Engineer: Our starting design is an antibody Fv against UPF0237 protein IPN18_08735, from the Bacteroidota/Chlorobiota group.

The target: MIRDYVEKEIANRHGGSLPTEKFEGRVIITAFGINKPGIVAKITGSLAEMEIDLQDISQKIMQNFFTLIMIVDITSSPRNLKEVQEELARVGKELTIKIYAQHEDIFQYMFRI

The starting design: VH: QVQLVESGGGVVQPGRSLRLSCAASGFTFSRSRMHWVRQAPGKGLEWVAVINPNPNKISYIESVKGRFTISRDNSKNTLYLQMNSLRVEDTAVYYCALADKDHSGSIDNWGQGTLVTVSS VL: DVVMTQSPLSLAVTLGQPASISCRSTQSFSPSQAKYSLNWFQQRPGQSPRRLIYKASERASGVPDRFSGSESGTDFTLKISRVEAEDVGLYYCMQGYRMKGTFGQGTKVEIK

The predicted pose of the binder on its target:
Amino acid sequence: MIRDYVEKEIANRHGGSLPTEKFEGRVIITAFGINKPGIVAKITGSLAEMEIDLQDISQKIMQNFFTLIMIVDITSSPRNLKEVQEELARVGKELTIKIYAQHEDIFQYMFRI
Amino acid sequence: QVQLVESGGGVVQPGRSLRLSCAASGFTFSRSRMHWVRQAPGKGLEWVAVINPNPNKISYIESVKGRFTISRDNSKNTLYLQMNSLRVEDTAVYYCALADKDHSGSIDNWGQGTLVTVSS
Amino acid sequence: DVVMTQSPLSLAVTLGQPASISCRSTQSFSPSQAKYSLNWFQQRPGQSPRRLIYKASERASGVPDRFSGSESGTDFTLKISRVEAEDVGLYYCMQGYRMKGTFGQGTKVEIK
């Protein structure tokens, strides 16, 4: 269910299909939780501090829940994916939400089954 | 066992061109960020250019923009620096440098350097 | 425009005594942002540079534990606890930012 939604949203951003070009620094960030003011601002502020380029963002709010999908480029960041995941986990704990980050390749493999 | 071997340095007149090469081995070149760093005789280190792997994002110091072109050939494990419109202030030892795979804000390995002298 | 300032530019040290080199940026980075791209390199006479410290305080492989790095905000320090003859040379900090690097002016360490 969530995998299919995320794949469809990414495909919609790329003209109806998943990207086929390998892009070493492309990371998919997903976040879920109870909606409250300032969530997106806090997450994007953390991306800026980590020198991560935001390429695309999609947010959907359903009643008091939100979902967030971000496509980012970490190639300019001094942090590796593990260090990015650690910081986003800290931000998620502070905001009482779940934030995940995966390389595009790993994300695709994990959710194609 | 990382090896970086620069070549192509020499003496040239101002306004001429040179192409530097860096032969790489002992690591996965096609997935590596690579730098050029130079050092004028008796002076400090100066970062010159960087090229990321896929996608190939590129940056230069301001003083070489429009004159120098960094490039790579992954099939030959070779990094290049095309230097056009050379100036006397470009005189330096040029180092090929490998970024740290896990800490990309750092440089892990340096080559031996190749000397470029620009003089009349 | 990032400018890195090293101090001192020259340092004469008695064998076995400590040495300390500082480095800071003219650009306002957050401490976390600066730390992740702050590096120290050693260049012995006639040799290529080699990495000593990355992420402000992490020793590179093969670097003796007499070398240490520390930070206070965005001011960074390289320390050599007991200088040895092989430590003669030039020392550079480098601040990374968006894939670019900026070196300090260098510090020459000599044995007196």

How does it sit?

Analyst: Every structure and binding outcome here comes from a model, not from measurement. Numbering runs sequentially along each chain. The Fv covers the target's T75 to N80 loop and nearby acidic residues. Heavy-chain K57 forms salt bridges with target D53 and D73, light-chain R98 with D53, and light-chain K55 with E83. Light-chain Y36 rests against target P78, R79 and E83.

Engineer: Is heavy-chain R33K with light-chain R98Q something I'd regret ordering?

Analyst: Probably; predicted binding gets worse. In CDR-H1, lysine drops R33's hydrogen bond to the target's T75 backbone. In CDR-L3, neutral glutamine keeps the backbone hydrogen bond to target E51 but loses the D53 salt bridge. New hydrogen bonds elsewhere apparently don't compensate, and either mutation could be responsible.

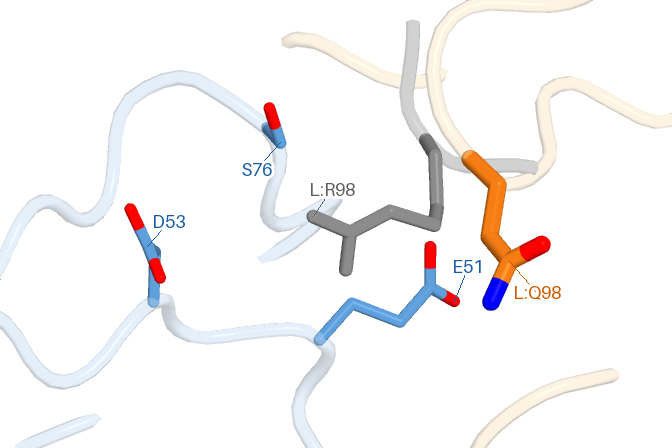
Light-chain R98Q near target E51, D53 and S76, with the old side chain gray, the new one orange and target residues blue. These views use one predicted model apiece and draw its polar contacts as dashes; a bond that most other predictions lack is treated as absent in the text.

Engineer: Does heavy-chain D102N with light-chain Q33D cost us anything in binding?

Analyst: Yes, predicted binding falls sharply, and the model cannot place the variant reliably. D102, in CDR-H3, had a backbone hydrogen bond to target N80, while Q33, in CDR-L1, only grazed E49 and E51. Aspartate may be repelled by those glutamates, though the mutations' effects can't be separated.

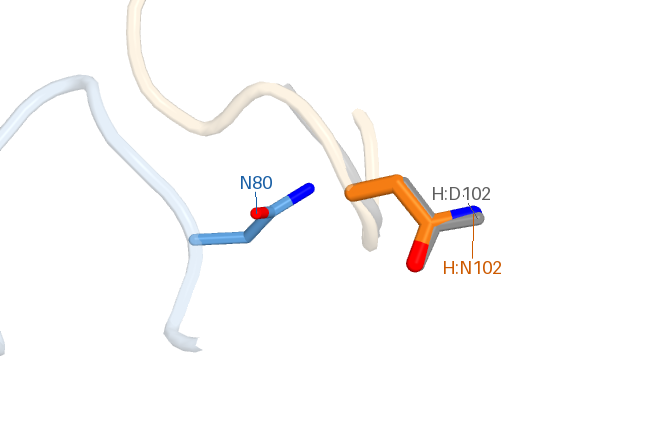
Heavy-chain D102N near target N80, with the variant laid onto the baseline's pose.

Engineer: What's your best estimate: does light-chain F29R strengthen, weaken or preserve binding?

Analyst: Strengthens, by this prediction. The CDR-L1 phenylalanine had no lasting target contact, whereas arginine forms a salt bridge with target E51. That added charge pair seems to outweigh light-chain M99 leaving target S76. This variant becomes the baseline.

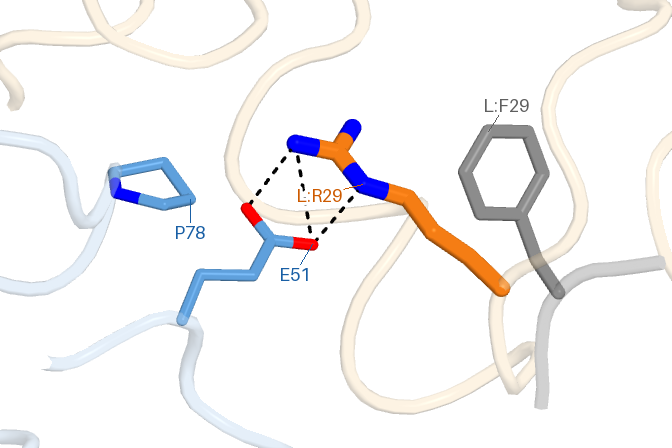
Light-chain F29R near target E51 and P78.

Engineer: Say we engineered light-chain R98K into the binder. Gain, loss, or no real change?

Analyst: A predicted loss. Lysine still lies against target S76, but the D53 salt bridge disappears. Positive charge alone seems insufficient; arginine's longer reach and broad guanidinium group probably matter.

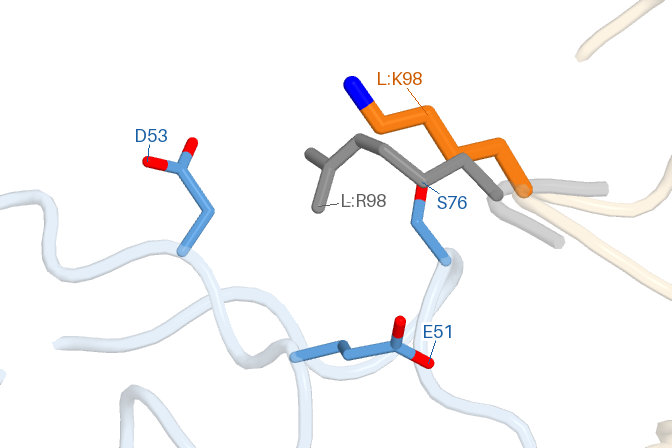
Light-chain R98K near target E51, D53 and S76.

Engineer: Is the light-chain Q33A variant a poorer binder than the baseline?

Analyst: No, it is predicted to be about equivalent. Glutamine lay against target E49 and E51; alanine keeps only E51. Light-chain S30 shifts its hydrogen bond to E49's backbone, and heavy-chain N54 and P55 lose contact with target E24 and F23. The glutamine side chain looks dispensable here, but the baseline keeps it.

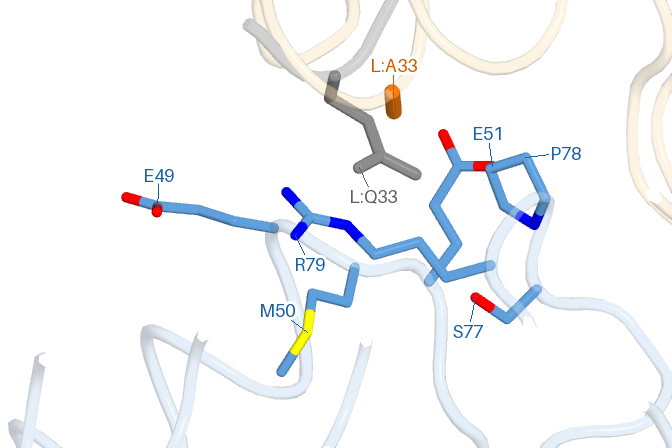
Light-chain Q33A near target E49, M50, E51 and R79.

Engineer: Would I regret ordering light-chain S37Q with K55S?

Analyst: Probably; predicted binding gets much worse, with no dependable pose. S37, in CDR-L1, sat against target P78, and K55, in CDR-L2, paired with E83. Glutamine may crowd the proline, and serine cannot form a salt bridge; either could contribute.

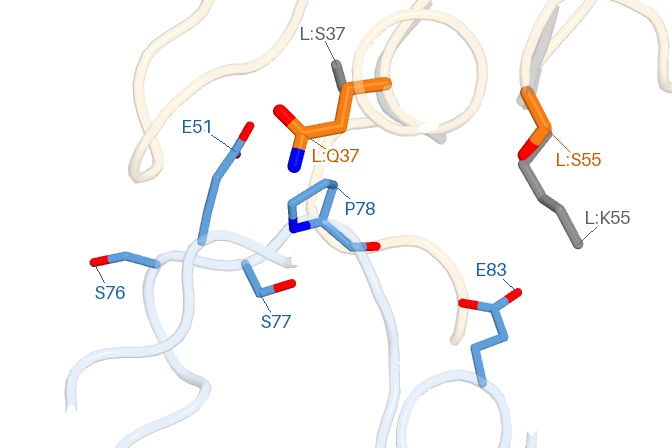
Light-chain S37Q and K55S near target P78 and E83, with the variant laid onto the baseline's pose.

Engineer: Does light-chain S30Y with Y36P cost us any binding?

Analyst: Yes, a great deal in the prediction, and the placement becomes uncertain. S30 hydrogen-bonded to target E49, and Y36 covered P78, R79 and E83. Proline removes that aromatic surface and may distort CDR-L1, while tyrosine at 30 may be too bulky.

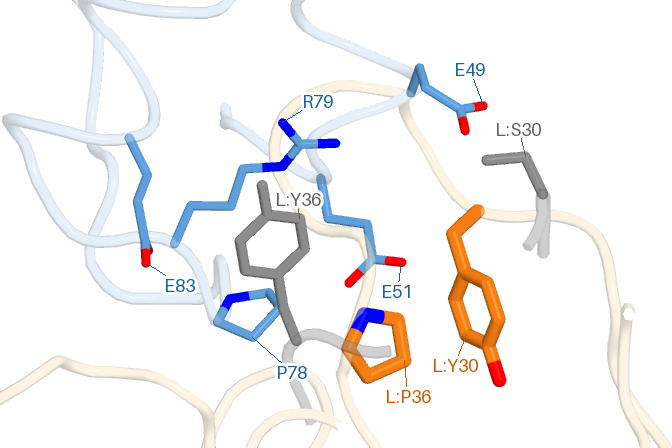
Light-chain Y36P and S30Y near target E49, P78, R79 and E83, with the variant laid onto the baseline's pose.

Engineer: Would you expect light-chain S32Y with R98W to strengthen, weaken or preserve binding?

Analyst: Weaken it greatly, by this estimate, leaving no trustworthy pose. S32, in CDR-L1, only brushed target E49 and R79. Tryptophan cannot reproduce R98's salt bridge with D53, a plausible cause, though either new ring might also crowd the interface.

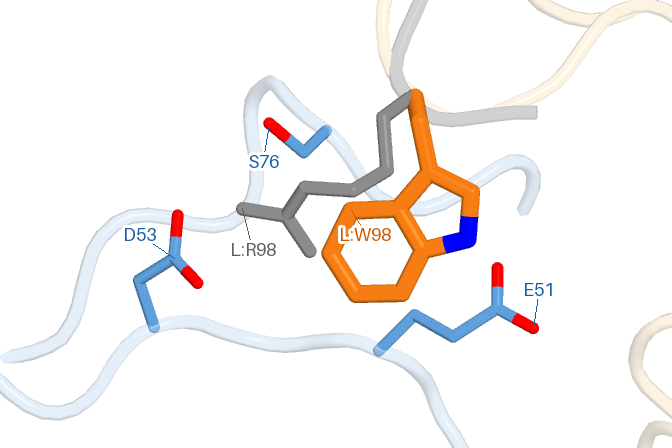
Light-chain R98W near target E51, D53 and S76, with the variant laid onto the baseline's pose.

Engineer: Say we put in light-chain R98S. Gain, loss, or no real change?

Analyst: A large predicted loss, with no settled binding position. Serine has neither the charge to pair with target D53 nor arginine's length to lie along S76. As a lone mutation, it points directly to this side chain's importance.

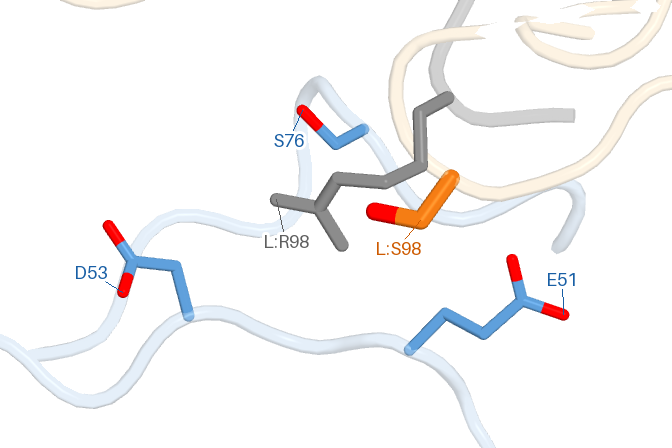
Light-chain R98S near target E51, D53 and S76.

Engineer: Is the variant with heavy-chain P55N and light-chain G96A a poorer binder than the baseline?

Analyst: No, it is predicted to bind better. In CDR-H2, asparagine gives up proline's contact with target F23; in CDR-L3, neither glycine nor alanine steadily touches the target. Light-chain Q33 gains a hydrogen bond to target E51, while heavy-chain N54 loses its backbone bond to E24 and light-chain M99 leaves T75. These contacts don't clearly explain the gain, and neither mutation can take sole credit. Both join the baseline.

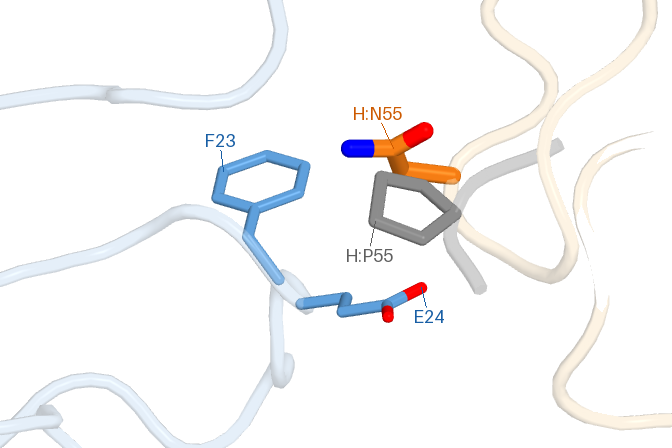
Heavy-chain P55N near target F23 and E24.

Engineer: Is heavy-chain N54F with light-chain R98H an order I'd regret?

Analyst: Probably; predicted binding is far worse. In CDR-H2, phenylalanine settles against target F23 and E24, where asparagine hardly reached E24, and heavy-chain R31 gains a salt bridge to E24. But histidine, usually uncharged, keeps neither R98's D53 bridge nor its S76 contact, making just a backbone hydrogen bond to E51. Heavy-chain K57 also loses target D73. Those lost charge pairs plausibly outweigh the additions.

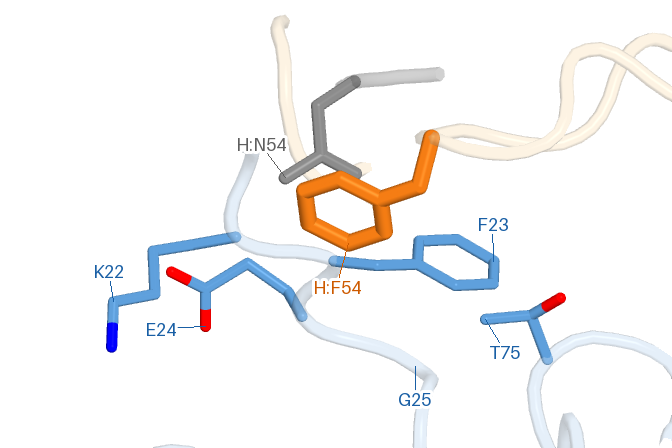
Heavy-chain N54F near target F23, E24 and T75.

Engineer: Does heavy-chain N55T cost us anything?

Analyst: No cost; predicted binding roughly holds. Neither side chain makes a persistent target contact, which may explain the tolerance. The baseline keeps asparagine.

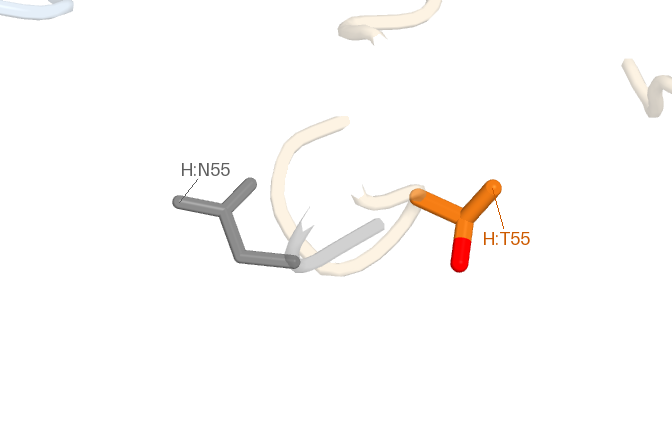
Heavy-chain N55T, with the baseline laid onto the variant's pose and no target residue close enough to draw.

Engineer: Your best estimate for light-chain Q33P with Y36G: stronger, weaker or preserved?

Analyst: Much weaker in the model, which finds no convincing arrangement. In this baseline, Q33 hydrogen-bonds to target E51, R79 and the M50 backbone. Proline's side chain can't do that, although alanine was tolerated earlier. Loop distortion, or glycine stripping Y36's ring from target P78, R79 and E83, may matter more.

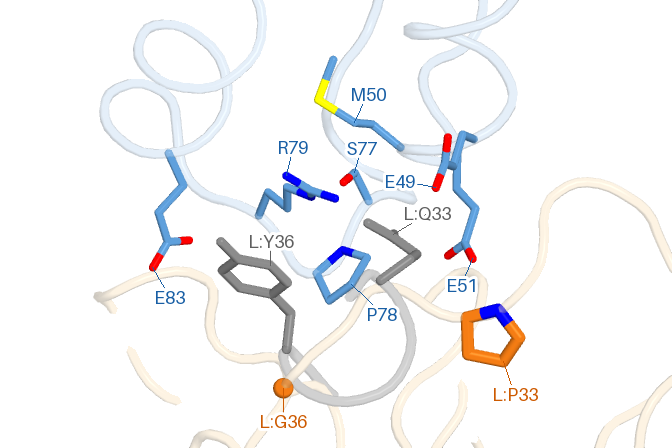
Light-chain Q33P and Y36G near target M50, E51, P78, R79 and E83, with the variant laid onto the baseline's pose.

Engineer: Say we made light-chain R29S with Y36L. Gain, loss, or no real change?

Analyst: A heavy predicted loss, without a reliable pose. Serine forfeits the salt bridge to target E51, and leucine may be a poor substitute for tyrosine's flat ring against P78, R79 and E83. Their shares are unresolved.

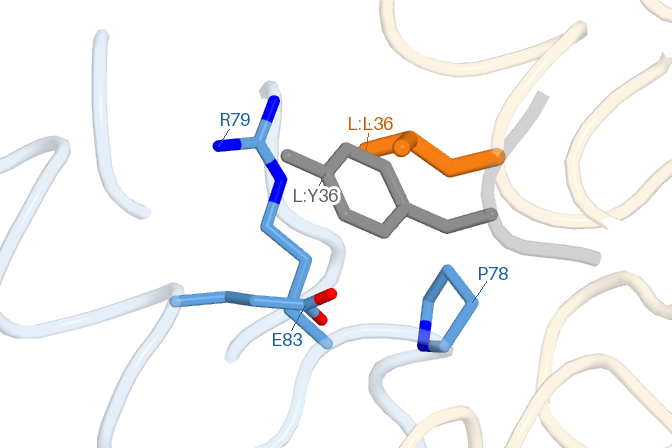
Light-chain Y36L near target P78, R79 and E83.

Engineer: Which design comes out best overall?

Analyst: The one carrying light-chain F29R and G96A with heavy-chain P55N. It is predicted to bind far better than the start, with a confidently modelled interface.

Its sequence: VH: QVQLVESGGGVVQPGRSLRLSCAASGFTFSRSRMHWVRQAPGKGLEWVAVINPNNNKISYIESVKGRFTISRDNSKNTLYLQMNSLRVEDTAVYYCALADKDHSGSIDNWGQGTLVTVSS VL: DVVMTQSPLSLAVTLGQPASISCRSTQSRSPSQAKYSLNWFQQRPGQSPRRLIYKASERASGVPDRFSGSESGTDFTLKISRVEAEDVGLYYCMQAYRMKGTFGQGTKVEIK

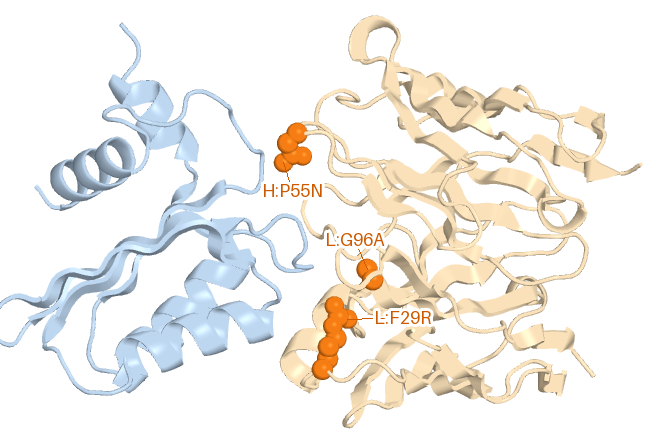
The whole final complex, with the target pale blue, the binder pale orange and side chains that differ from the start as orange spheres.

Engineer: What does this target want from a binder?

Analyst: The predictions favor positive side chains facing its acidic residues. Light-chain R98 against target D53 and R29 against E51 have the clearest support, and even lysine falls short at 98. Light-chain K55 against E83 and heavy-chain K57 against D73 complete the pattern, though neither is tested alone.

Along the target's loop, they favor keeping light-chain Y36's ring and the small S37 against P78, plus hydrogen bonds from heavy-chain R33, D102 and S104 to T75, N80 and S77. That evidence comes from paired mutations or contacts only. Heavy-chain 55 accepts threonine, and light-chain 33 accepted alanine in an earlier baseline. The predictions argue against replacing light-chain R98 and, less conclusively, against removing Y36 or putting acid, proline or extra bulk into the CDR-L1 positions that touch the target.